Researcher: The target is a DUF4265 domain-containing protein from Actinomycetes: MRLLVATGPSGRPVVEDVPARELGGGRWQLLGSPGLARGAAAGDTLVVAGDGSFTVTGRGGNVAVQVSGPAGTEERLGELTERVKALGGLLDSRGATRDGRHTFSVYTVPAAAGFPAIEEAFQAYTAAVPQGQWTYANVFDDDGRPLNWWAAD

The starting minibinder is: SRPDNKIVPLPQRERNPNGILYRFALLEVDEDGKPVLLSLVVVKEKDLPKVDFPAAFGLSPEELAKIPVEVSDPAKREKYKEAIALVKR

The predicted pose of the binder on its target:
Amino acid sequence: MRLLVATGPSGRPVVEDVPARELGGGRWQLLGSPGLARGAAAGDTLVVAGDGSFTVTGRGGNVAVQVSGPAGTEERLGELTERVKALGGLLDSRGATRDGRHTFSVYTVPAAAGFPAIEEAFQAYTAAVPQGQWTYANVFDDDGRPLNWWAAD
Amino acid sequence: SRPDNKIVPLPQRERNPNGILYRFALLEVDEDGKPVLLSLVVVKEKDLPKVDFPAAFGLSPEELAKIPVEVSDPAKREKYKEAIALVKR
Repeated sequence: MRLLVATGPSGRPVVEDVPARELGGGRWQLLGSPGLARGAAAGDTLVVAGDGSFTVTGRGGNVAVQVSGPAGTEERLGELTERVKALGGLLDSRGATRDGRHTFSVYTVPAAAGFPAIEEAFQAYTAAVPQGQWTYANVFDDDGRPLNWWAAD
Repeated sequence: SRPDNKIVPLPQRERNPNGILYRFALLEVDEDGKPVLLSLVVVKEKDLPKVDFPAAFGLSPEELAKIPVEVSDPAKREKYKEAIALVKR
């Protein structure tokens, strides 16, 4: 599924290909968490417009976490991946910048693992890799307010 | 130098429990809208004034000048203009 990430200079769209399953009626279920598009994670149901703009209409119960850091930290990323697996999550995708200086990874983690345990796992990576950073992709809105979909049960 | 419109600076305002971060991705975008990630800088909002963006991106002043400042998303225009201006200083 092509998802609209942003509109760049001169109106140039930026799109991201994300694995998804068609549900019919313009609805799609994400099979992977996006690396650039924000607000959604693997398992979510979306309505997607012709330009790739989307609305989340159902939550799949996963938190998407974006991780970046310097190249050459593969052992520390491996340790992070194992911590995430222990929480029931997975490494969804990994890449590097063309300049070879940075890595970028997306993790999918069940919200049921609990935010303190999730945060402990990712903070262990940034403690070991001081130039590393991690951020939530689908926990806060653009104003920094919690989306609270995990509390609606 | 003149801005190169296939280069898209993508500042994304991000968050974790420790605060707000800005993720500055430099993308090269083809005619179909598909990006290649050229470079990446992630900084805490509080550290933004301290960042030497040319050094952080590894760009010469000429290369940095080619990064466009235009942001066509009206909802984010003000925050993106400030963030992009810092990238180009």

Modeller: All structures and binding changes here are computed predictions, unconfirmed by measurement.

Researcher: Which way do the binder mutations N5H and E14D shift affinity?

Modeller: Neither way; predicted affinity holds, so the start remains our reference, the best design so far. H5 loses a backbone hydrogen bond to target R12. The shorter D14 keeps the salt bridge to target R38 and adds a hydrogen bond to target T135.

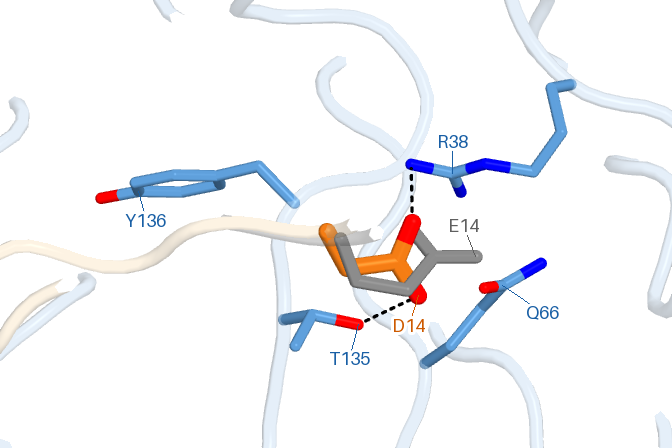
E14D beside target R38 and T135, with the old side chain gray, the new one orange and target residues blue. These views use one predicted model apiece and draw its polar contacts as dashes; the text counts only contacts that most of the models share.

Researcher: How do G33N and L37F look for binding?

Modeller: Very poor; predicted binding deteriorates sharply. In the third strand, N33 keeps its backbone pairing and F37 additionally reaches target L36 and F104. However, the first strand loses hydrogen bonds to target Y136 and D142, perhaps because added bulk alters the fit.

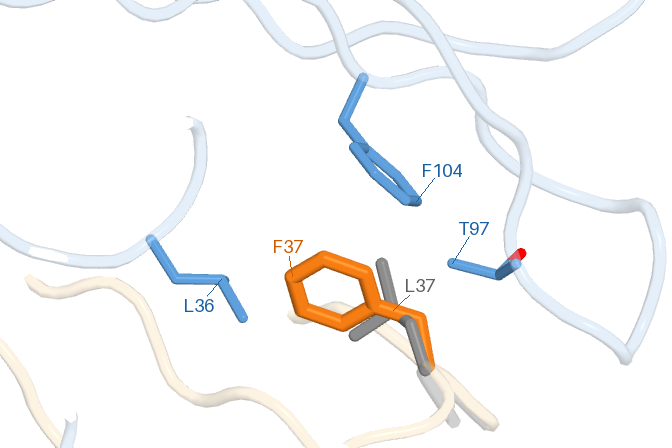
L37F with target L36, T97 and F104.

Researcher: Are I7T and N18S likely to hurt the interaction?

Modeller: No, it probably stays the same. First-strand T7 settles against target P9, while loop residue 18 gives up only a marginal contact with target Q123.

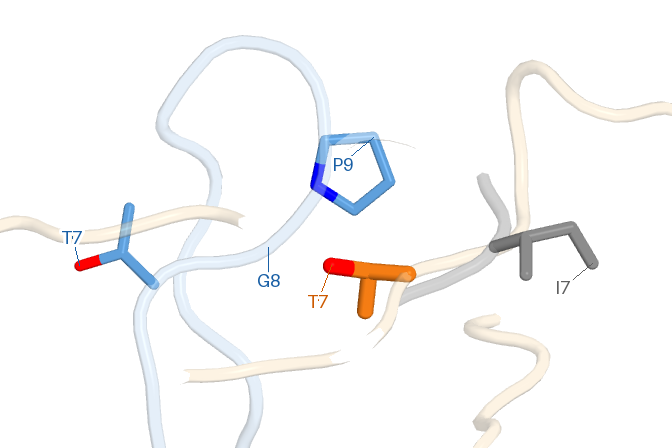
I7T with target T7, G8 and P9.

Researcher: Up, down or flat: binding after R13D and L40F?

Modeller: Far down, in the prediction. D13 trades a hydrogen bond to the target's D142 backbone for contact with its F140, and third-strand F40 meets target S68. The binder shifts, and its E14 loses the salt bridge to target R38.

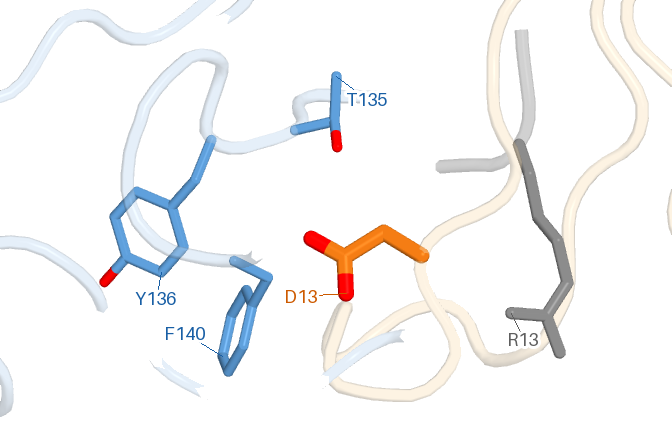
R13D near target Y136 and F140, with the old binder laid onto the new pose.

Researcher: What happens when the binder carries P17Y and F57N?

Modeller: Predicted binding deteriorates greatly. Loop residue P17 rests on target E119 and W134, while helical F57 grazes target R101. The mutant cannot be placed reliably, so its contacts offer no explanation, though the loop may need proline's compact, rigid ring.

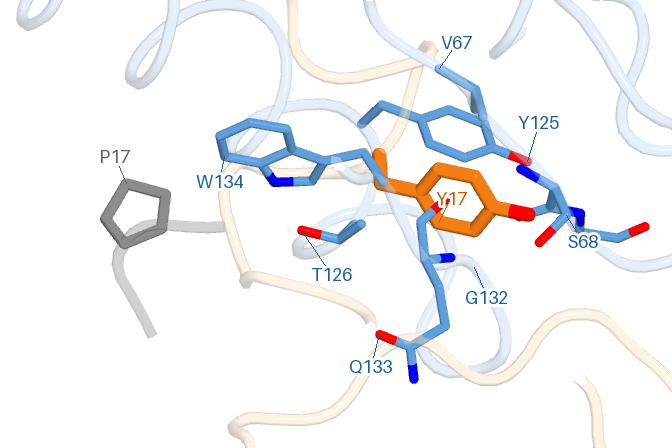
P17Y laid onto the earlier pose, near target Q133 and W134.

Researcher: I need a binder at least as good as the reference. Does L21Y with E70V clear that bar?

Modeller: Yes, it is predicted to surpass it and becomes the reference. Second-strand Y21 still lies against target Q133 and T135. Loop residue V70 packs against target G8 and P9, where glutamate made little contact. A nonpolar side chain may suit that spot, but either mutation could be responsible.

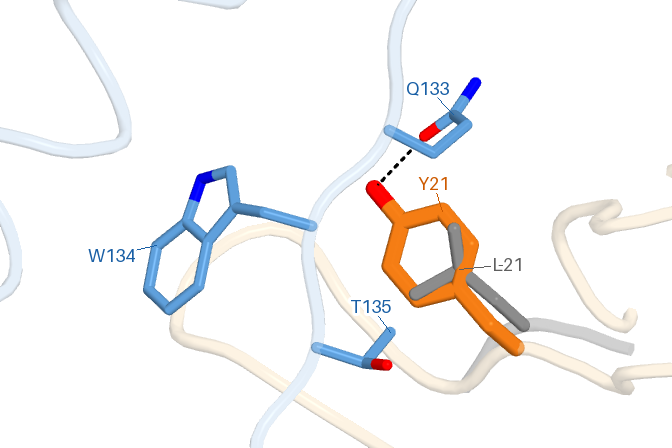
L21Y with target Q133, W134 and T135.

Researcher: Which way do K34Y and G58W move affinity?

Modeller: Downward; predicted affinity drops steeply. Y34 touches more of the target but replaces the salt bridge to its D17 with a hydrogen bond, and loop residue W58 finds no lasting partner. Losing the charge pair may matter, as may a lost backbone bond to target D99.

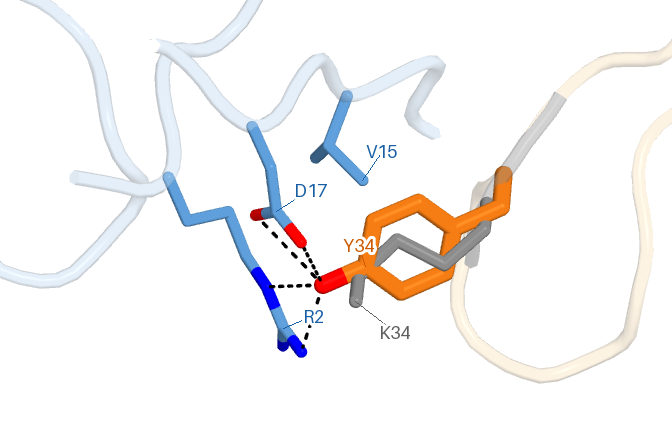
K34Y with target R2, V15 and D17.

Researcher: How do E28I and S39F look?

Modeller: Very poor, with far weaker binding expected. In the reference, strand residues E28 and S39 form a salt bridge to target R98 and a hydrogen bond to target D99, respectively. Hydrophobic replacements can make neither, which may explain why the mutant finds no convincing placement.

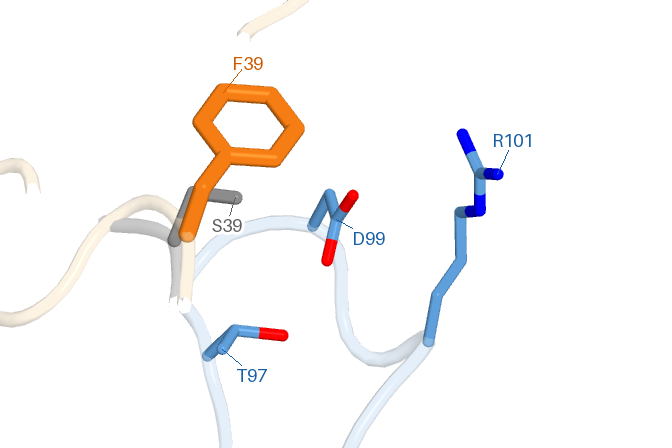
S39F with target T97, D99 and R101.

Researcher: Would P17W and A56Q hurt the interaction?

Modeller: Yes, they are predicted to. W17 reaches target F115, Y136 and F140 but leaves target W134, while helical Q56 loses a backbone hydrogen bond to target R101. The new aromatic contacts apparently do not compensate.

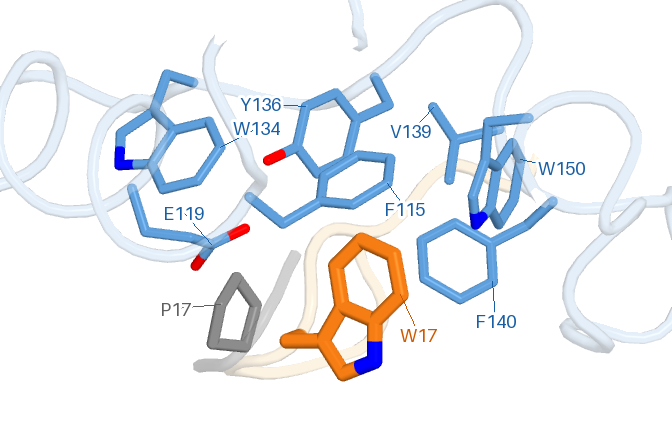
P17W with target F115, E119, W134, Y136 and F140.

Researcher: Up, down or flat after V42A and A55Q?

Modeller: Down, by prediction. Shortening third-strand V42 removes most of its packing against target Q133, a plausible cause, while position 55 only brushes target R101 before and after.

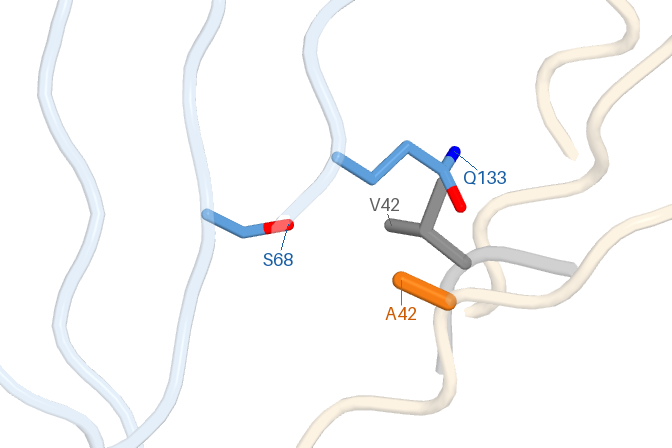
V42A with target S68 and Q133.

Researcher: What happens to binding with N16I and P35L?

Modeller: It is expected to fall sharply. Isoleucine cannot reproduce the hydrogen bond from binder N16 to the target's W134 backbone, and neighbouring R15 loses its pairing with target Y136. L35 adds contacts with target V5 and V15, seemingly too little to offset this.

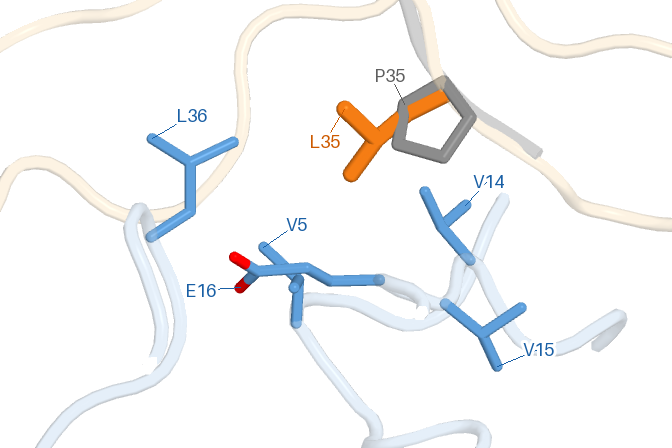
P35L with target V5, V14, V15 and L36.

Researcher: Does the mutant with R23Q and V36Q at least match the reference?

Modeller: No, it is predicted to fall far short. Second-strand Q23 loses packing against target Q66, although third-strand Q36 adds a hydrogen bond to target R98. The damage may lie in the first strand, which loses bonds to the backbone of target L36 and Y136.

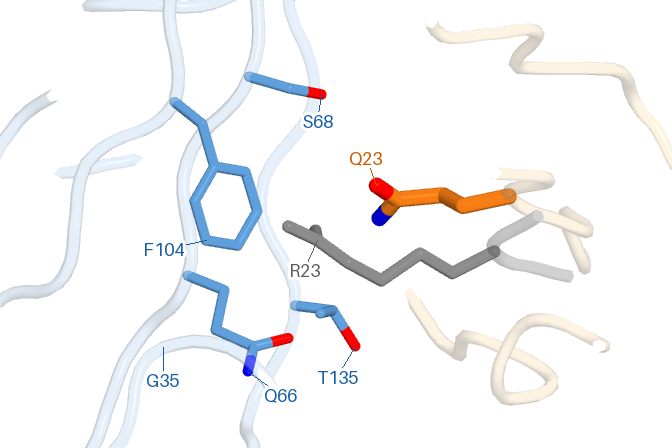
R23Q with target Q66, S68 and T135.

Researcher: In which direction do R15M and N18L shift affinity?

Modeller: Downward; modelled affinity drops. M15 keeps its packing and backbone pairing but loses the hydrogen bond to target G144. L18 loses the bond that asparagine makes to target Q123 in this reference. Either polar loss could contribute.

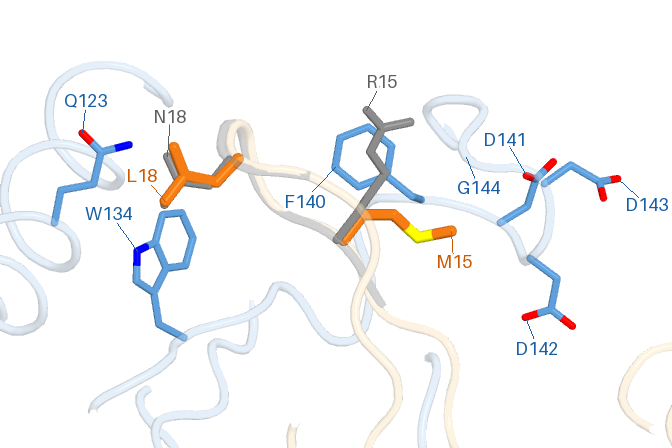
R15M and N18L with target Q123, F140 and G144.

Researcher: How do R13Q and Y80R look for binding?

Modeller: Poor; predicted binding weakens. Q13 bonds to the target backbone at W134 instead of D142, the binder shifts, and helical R80 has no stable partner. Both R13 replacements accompany a shift, suggesting that arginine helps position the binder.

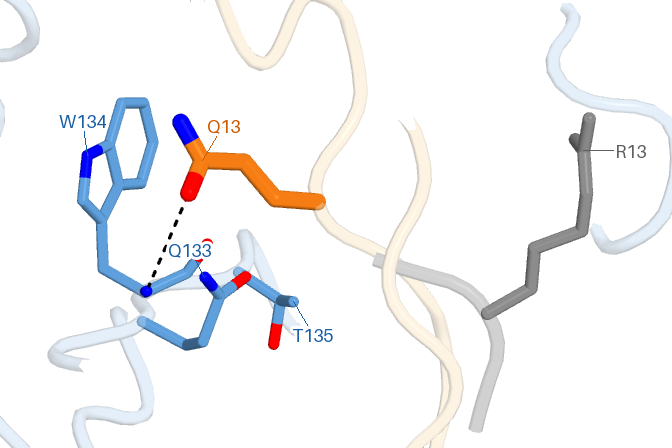
R13Q near target W134, with the old binder laid onto the new pose.

Researcher: Are E14M and V70E likely to do harm?

Modeller: No, predicted binding stays about level. M14 lies against target R38, Q66 and T135, while restoring E70 gives up packing on target G8 and P9. These effects may cancel, or both may be small. The reference keeps E14 and V70.

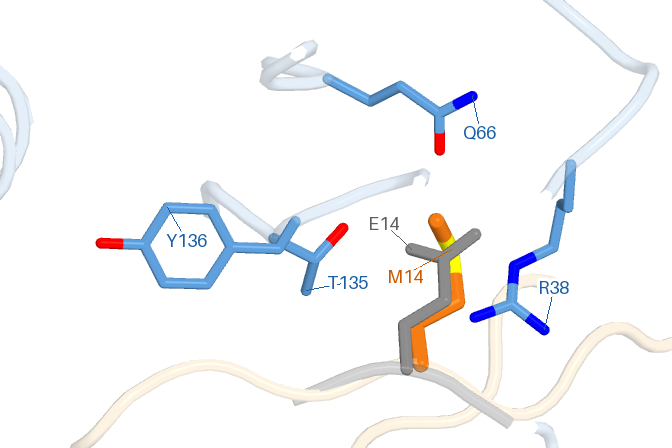
E14M with target R38, Q66 and T135.

Researcher: Up, down or flat with P9I and V36D?

Modeller: Up, in the prediction, making this mutant the reference. First-strand I9 loses contact with target A6, while D36 turns simple packing against target R98 into a salt bridge. Charge pairing is a plausible explanation, though the mutations are not separated.

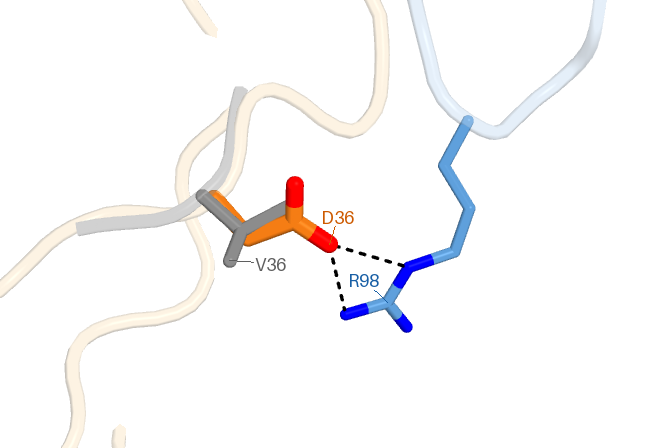
V36D with target R98.

Researcher: What happens when the binder carries R23V and V70I?

Modeller: Binding is expected to stay level. V23 gives up contacts with target Q66 and F104, and I70 still rests on target A6 and G8. Binder R23 therefore seems dispensable here, so its loss alone may not explain the R23Q mutant's decline.

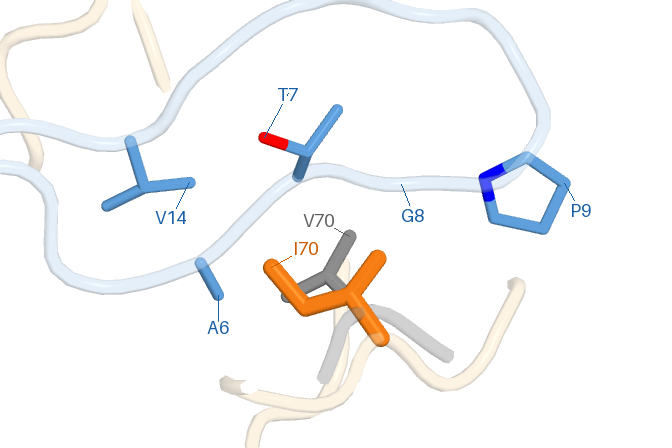
V70I with target A6, T7 and G8.

Researcher: Does D32V with L40Y meet the reference's standard?

Modeller: Yes, it is predicted to match it, without replacing it. Loop position 32 stays peripheral. Y40 trades target F104 for S68, T97 and H102, and hydrogen bonds to the target backbone at G69 and T103, with no evident net benefit.

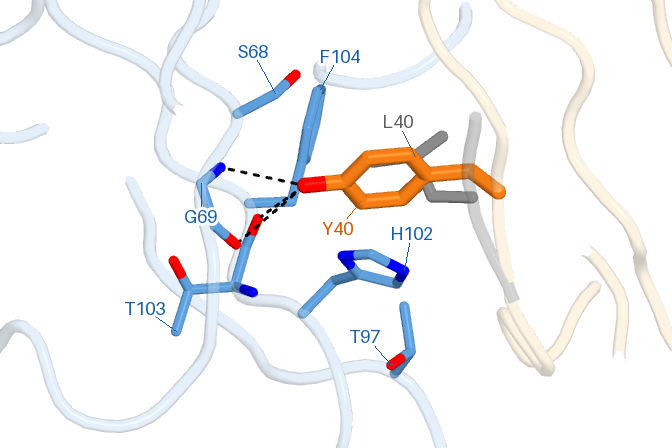
L40Y with target S68, G69, T97, H102 and T103.

Researcher: Which design is best overall?

Modeller: The one carrying P9I, L21Y, V36D and E70V. Its interface is confidently modelled, and it is predicted to bind far better than the start: SRPDNKIVILPQRERNPNGIYYRFALLEVDEDGKPDLLSLVVVKEKDLPKVDFPAAFGLSPEELAKIPVVVSDPAKREKYKEAIALVKR

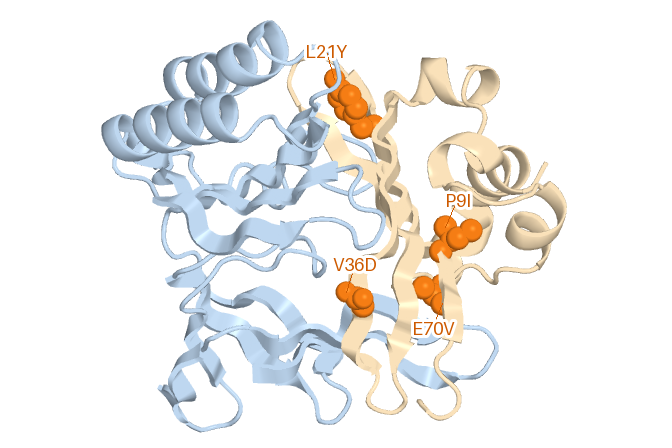
The final complex, with the target pale blue, the binder pale orange and side chains changed from the start as orange spheres.

Researcher: What does this target want from a binder?

Modeller: The predictions favor a first strand that hydrogen bonds to the target backbone: binder Q12, R13, R15 and N16 engage target L36, D142, Y136 and W134, respectively, followed by a compact P17. Binder L37 and L38 pair with the backbone of target R98 and D99, with acidic binder E28 and D36 around that arginine and small, polar S39 at that aspartate. Binder K34 supplies a positive charge for target D17. Packing comes from binder Y21 and V42 on target Q133, and binder V70 on target A6 through G8.

They disfavor large aromatics at binder position 17, replacing R13, trimming V42, and hydrophobic substitutes at 15, 16, 28, 34 or 39, although paired mutations leave individual blame uncertain. Binder positions 14, 23, 40 and 70 tolerate some variation. Extra packing does not appear to pay when it costs the existing hydrogen bonds to the target backbone.